The target was the transcription factor WhiB from Streptosporangiaceae, in a sequence that may represent a single domain of the protein: MTGLPPCPGTHLPPAKPGAEELRWIPDHGRSDRVRVLAHTCTLCRVVSYELCSAGGLHFIRRIERTRSDAVMVRETERLPAARMEPIWARLLKGNAR

Its binding site combined a strand running from R35 to H39, neighbouring strands bearing E50 and R61, a helical face from E85 to K93, and loop residues near the N-terminus.

The binder was a nanobody, numbered sequentially along its chain, with the starting sequence: QVQLVESGGGLVQPGGSLRLSCAASGRGFSDYWMNWVRQPPGKGLEWVSGINYYGNFTVYADSVEGRFTIIRDNDKKMVYLQMTSLKTEDTAVYYCAKHGRYDRRGGSYSGSEGQGTQVTVSS

Structure prediction before any mutation:
């Protein structure tokens, strides 16, 4: 590449055949203190994902910039780290979307 | 914030081994997942491996699983990538990356944009 990468996150592989469909819940717009522990690329993809922590639980946020300049945010349910980390791994590998 | 410096790259023959190091400075290193990403010549960034903040959960891209091992040492603020059975397609600049703090607008996260370390696998 002709310069330093401007993308600070992971470029996901395409979803594999038979990838798990995660249950995405609309974002409630809470003012919770949310901490992003990991994320995928926010610059090269229309959709990015974040592994988040709030209130001692983990969840994944899906962030999509639409053609109408709107940002759509969806979340998984919130679970303990030990339950959510394997789900994050499956997302990173293309085994879940 | 956290500053990251990669080292340990070099020229190796196919089948060889190499250990990359990533030295962190600043605050909060142990609060984040850490990753290795790489950029092959003339191509975009490719995720390689990730490790959680405690170091007890790891994940690998299919192309490196079984050959690469990610390790972290929070006391020394280090991340390592042990590479074995190297192939010519592993040739790339390797970067370690912290997944940064998301503020409410998205956009750029703070993470490592160090210079990376070159790995060349060639006969």

In this first baseline, binder W33 in CDR1 lay between the target's strands and helix, CDR2 met the helix, and CDR3 reached target H39 and E50. Each mutant was built on the baseline, the best design up to that point, and compared with it. All structures and effects described here were computed, so every verdict reflects a prediction and not an assay.

The CDR3 mutations Y102R and R104Y were together predicted to stabilize the complex greatly. The binder shifted, and position 102 gave up its packing on target E50 and I63, leaving the new arginine near the like charges of target R33 and R35. Whereas R104 had lacked a steady partner, Y104 lay against target E50, and binder H99 and R101 paired their backbones with target H39 and V36. These gains may have outweighed the losses, though the two mutations could not be separated here. Both entered the baseline.

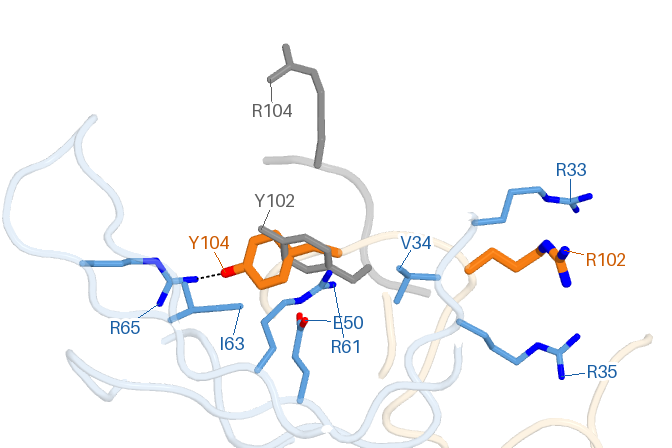
Y102R and R104Y, with the old binder laid onto the new pose, old side chains in gray, new ones in orange, and target residues including R33, R35 and E50 in blue. Dashes in these pictures mark polar contacts in a single prediction; the text follows the consensus of the predictions, so the two can differ.

Y53Q, in CDR2, was predicted to stabilize the complex and was carried forward. The tyrosine had only grazed target L37, H58, A81 and E85, and the glutamine just brushed L37 and H58. Elsewhere, the backbone pairing of binder H99 and R101 was lost, but binder Y104 gained contacts with target E50, R61 and V73. A slimmer side chain may have let the binder settle differently.

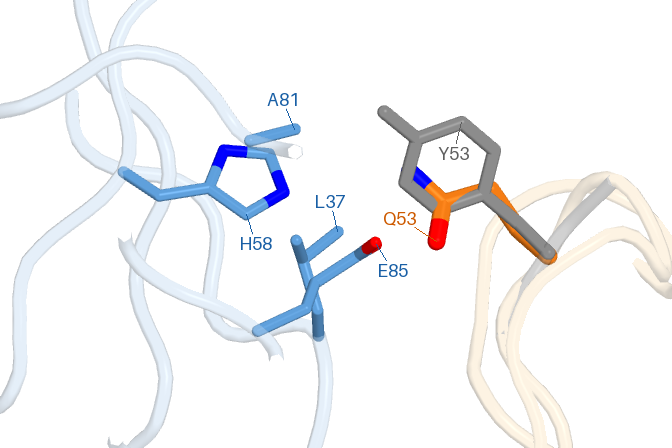
Y53Q beside target L37, H58, A81 and E85.

Combining F57Y in CDR2 with Y109F in CDR3 was predicted to destabilize the complex severely. F57 had rested on target E85, P86 and A89, while Y109 had hydrogen-bonded to target E50. The mutant could not be placed reliably, so the hydroxyl added at the helix, the one removed near E50, or both might have been responsible.

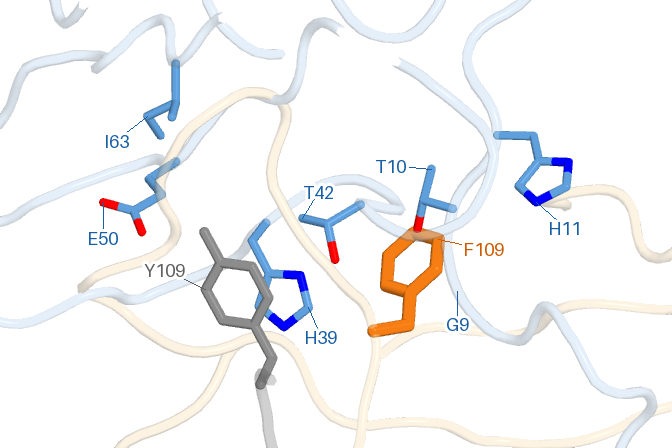
Y109F laid onto the earlier pose, near target H39, T42 and E50.

A large predicted destabilization followed N52K in CDR2. The asparagine had packed against target E85 and hydrogen-bonded to it. Although lysine could in principle pair with glutamate, no dependable pose emerged, suggesting that geometry mattered more than opposite charge.

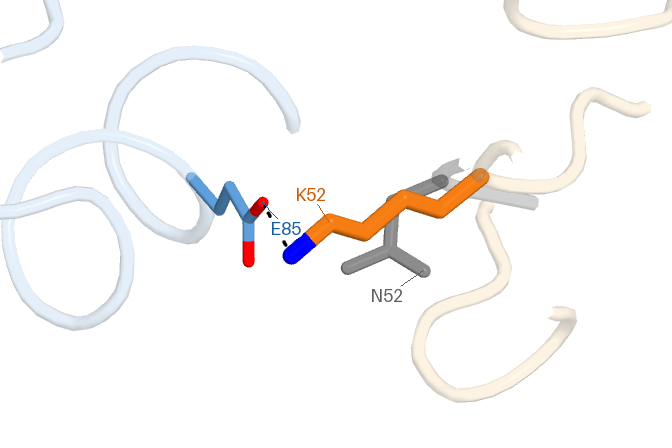
N52K next to target E85.

The reversion R102Y left predicted stability essentially unchanged, and the baseline kept its arginine. R102 had scarcely reached target V36, and the tyrosine found no lasting contact. By inference, R104Y was the likelier source of the earlier joint gain.

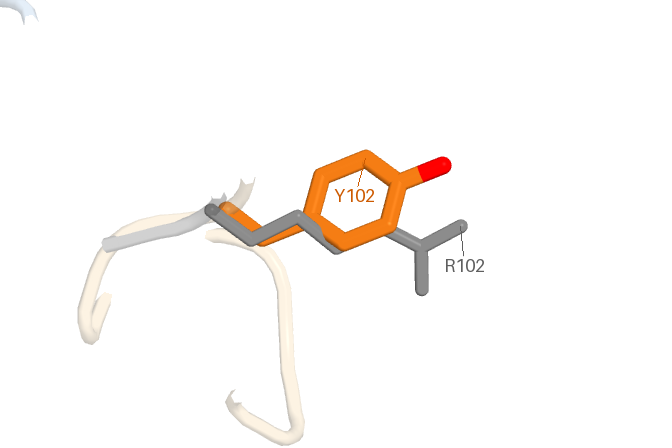
R102Y, with no target residue close enough to be drawn.

The mutant carrying Y32P in CDR1 and F57L was predicted to destabilize the complex. In a shifted pose, L57 met target V36 instead of the helix, and P32 lay on target I63 and V71, whereas Y32 had skimmed V36 and L37. Binder W33 lost its packing on target L37. Either proline's constrained backbone or the loss of the aromatic ring at 57 could have prompted the move.

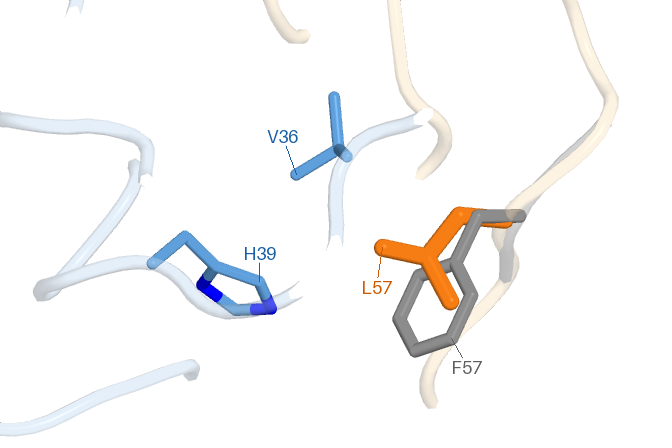
F57L with target V36 and H39, the old binder laid onto the new pose.

W33Y, paired with G100W in CDR3, was predicted to destabilize the complex greatly. W33 had shared a backbone hydrogen bond with target L37 and nestled among L37, A38, L51, E85 and W88, while G100 had hardly touched the target. Tyrosine might underfill that largely hydrophobic patch, or the new tryptophan might crowd the loop, but the mutant's placement was too uncertain to tell.

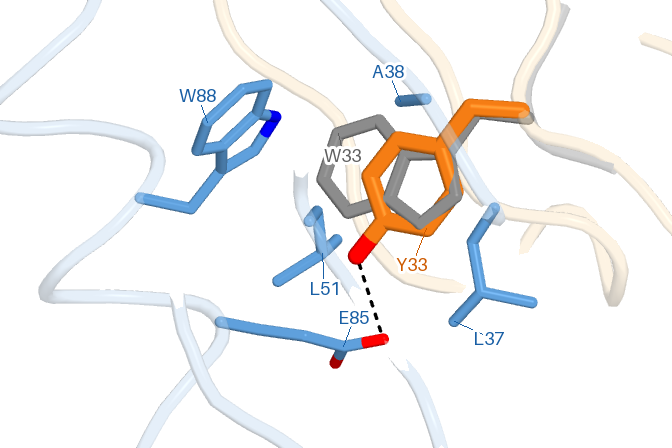
W33Y among target L37, A38, L51, E85 and W88.

With N52W, the complex was predicted to be far less stable. No trustworthy pose remained once a bulky indole replaced the small amide bonded to target E85, consistent with limited room beside the helix.

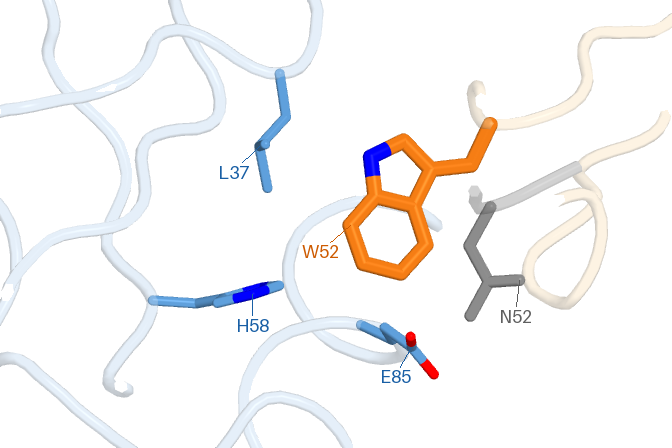
N52W near target L37, H58 and E85.

The CDR3 pair G100H and R105K made no appreciable difference to predicted stability and was not retained. Where glycine had made only glancing contact, H100 lay against target H39 and formed a backbone hydrogen bond to it. R105 had sat near the like charge of target R61, whereas K105 had no regular partner. These seemingly favorable changes did not explain the neutral result.

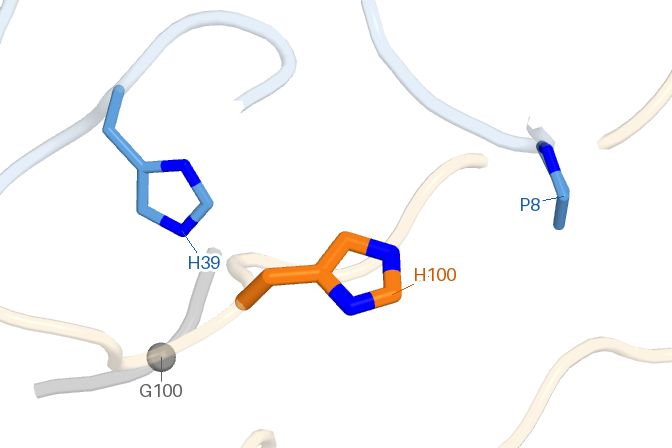
G100H with target P8 and H39.

R105T was predicted to destabilize the complex. Threonine removed the positive charge near target R61 but made no steady contact itself. Binder D103 lost its salt bridge to R61, and binder Y104 lost its packing on R61 and its backbone hydrogen bond to target E50. Since lysine had been tolerated in the preceding pair, a long side chain may support a loop shape that the short, branched threonine disturbed.

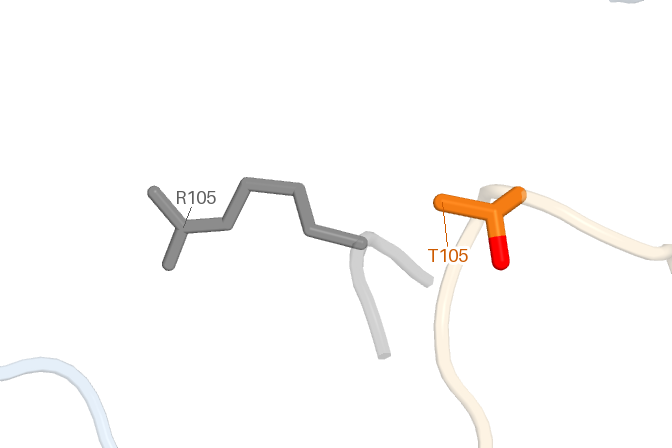
R105T, with the old binder laid onto the new pose and no target residue near enough to draw.

R101G, also in CDR3, was predicted to stabilize the complex and joined the baseline. The arginine had only brushed target V36, whereas glycine formed a backbone-to-backbone hydrogen bond with it. Binder D31 gained packing on target R35, and binder Y32 on R35 and V36. Removing the side chain probably let both loops approach the strand more closely.

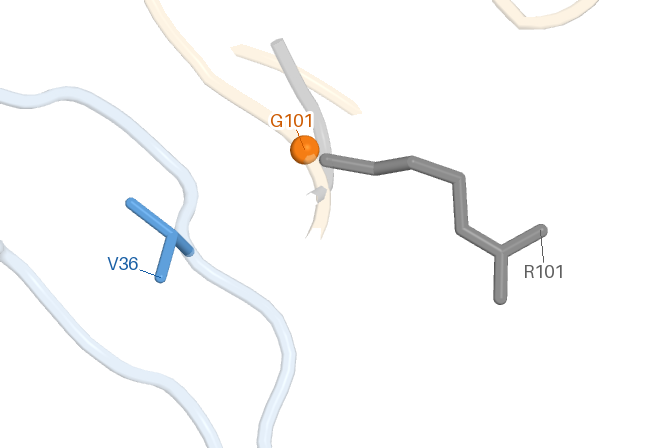
R101G beside target V36.

Predicted stability stayed about level with Y109H, which was not adopted. Tyrosine's packing on target H39, T42 and E50 and its hydrogen bond to E50 gave way to a backbone hydrogen bond with T42. New contacts of binder L45 and H99 with target P8 and T10 may have compensated.

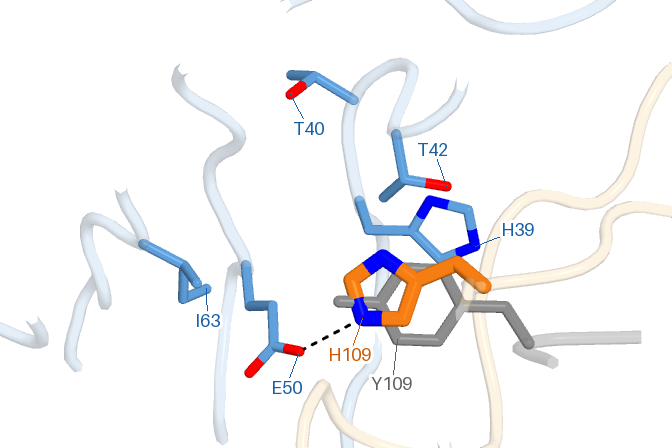
Y109H near target H39, T42 and E50.

R102V was predicted to be neutral, and the baseline stood. Valine, like arginine, made only marginal contact with target V36, suggesting that this side chain contributed little in the current pose.

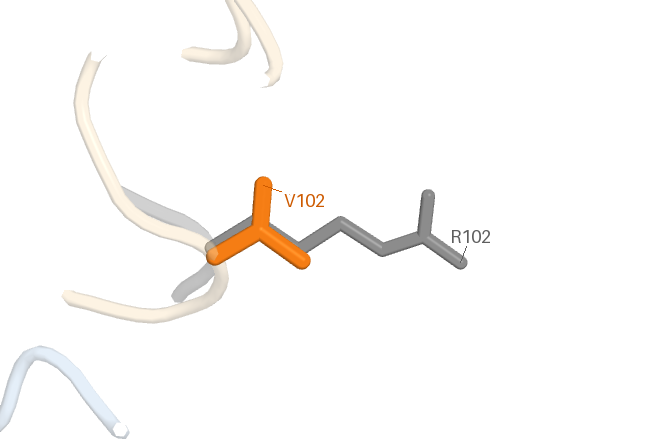
R102V, with no target residue within drawing distance.

Together, F57Y and the CDR3 mutation S108G were predicted to destabilize the complex sharply. F57 had covered the target helix, S108 had held no steady contact, and the mutant yielded no reliable pose. Its presence in two severely destabilized mutants cast suspicion on F57Y, perhaps through burial of a polar hydroxyl, but it was never tested alone.

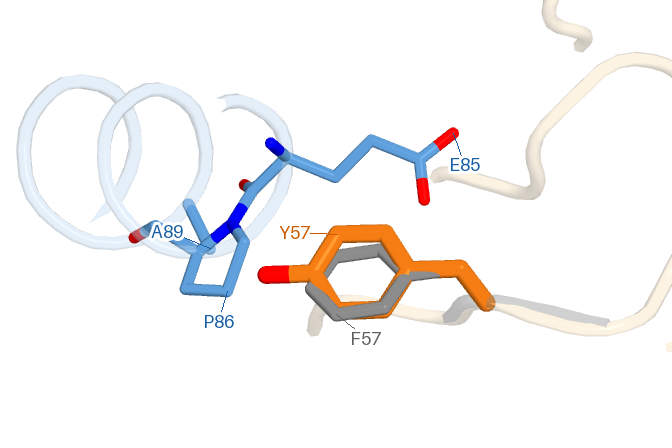
F57Y laid onto the earlier pose, against target E85, P86 and A89.

For N52R, the prediction was a strongly destabilized complex. The asparagine had bonded to target E85, but with arginine the binder could not be positioned with confidence. Lysine, tryptophan and arginine are all larger than asparagine, so excess size and loss of a closely fitted hydrogen bond offered the simplest shared explanation.

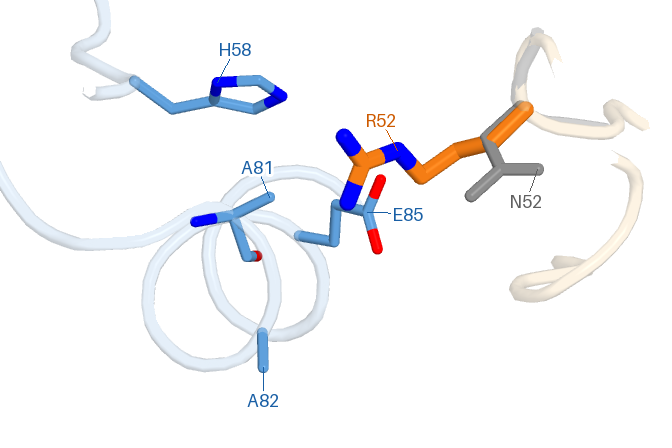
N52R laid onto the earlier pose, near target H58, A81, A82 and E85.

G101W was predicted to destabilize the complex greatly. The backbone hydrogen bond to target V36 was reduced to a faint touch, and the pose moved. Binder Y32 lost its packing on target R35 and V36, as did binder Q53 on target L37. Like arginine, tryptophan presumably hindered the close approach that glycine allowed.

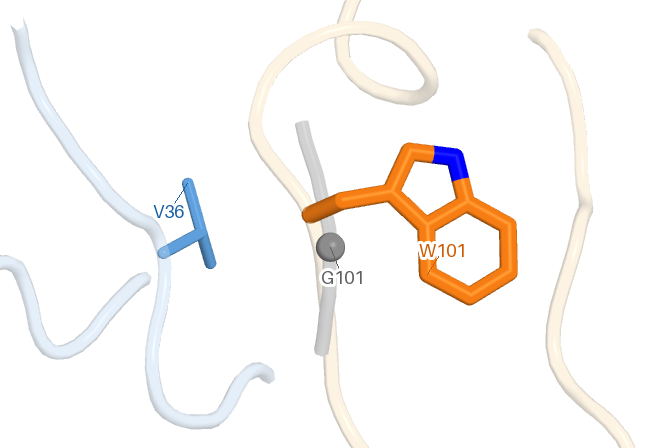
G101W beside target V36.

The best design carried Y53Q, R101G, Y102R and R104Y, and was predicted to form a far more stable complex than the starting nanobody. Its sequence was: QVQLVESGGGLVQPGGSLRLSCAASGRGFSDYWMNWVRQPPGKGLEWVSGINQYGNFTVYADSVEGRFTIIRDNDKKMVYLQMTSLKTEDTAVYYCAKHGGRDYRGGSYSGSEGQGTQVTVSS

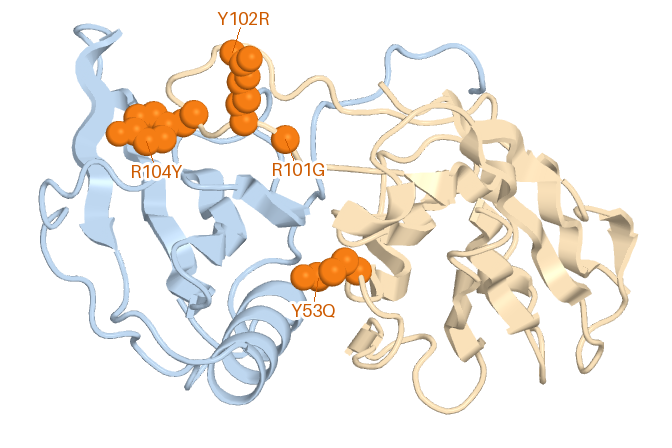
The whole final complex, with the target in pale blue, the binder in pale orange and the side chains that differ from the start as orange spheres.

Overall, the predictions favored a binder that paired its backbone with target V36, L37 and H39, through G101, W33 and H99, and set aromatic rings around that strand. Binder W33 occupied the patch by target L51 and W88, F57 covered the helix at P86 and A89, and Y104 spanned E50, R61, I63, V71 and V73. Polar support came from the compact amide of binder N52 at target E85, and from the acidic binder residues D62 and E65 at target K93 and D103 at target R61.

The predictions also preferred glycine at binder position 101, glutamine over tyrosine at 53 and a long basic residue at 105, while 102 tolerated varied side chains and 109 accepted histidine. They disfavored larger residues at 52, even positively charged ones, bulk at 101 and threonine at 105. Replacing W33 or F57 also appeared unfavorable, although that evidence came only from double mutants.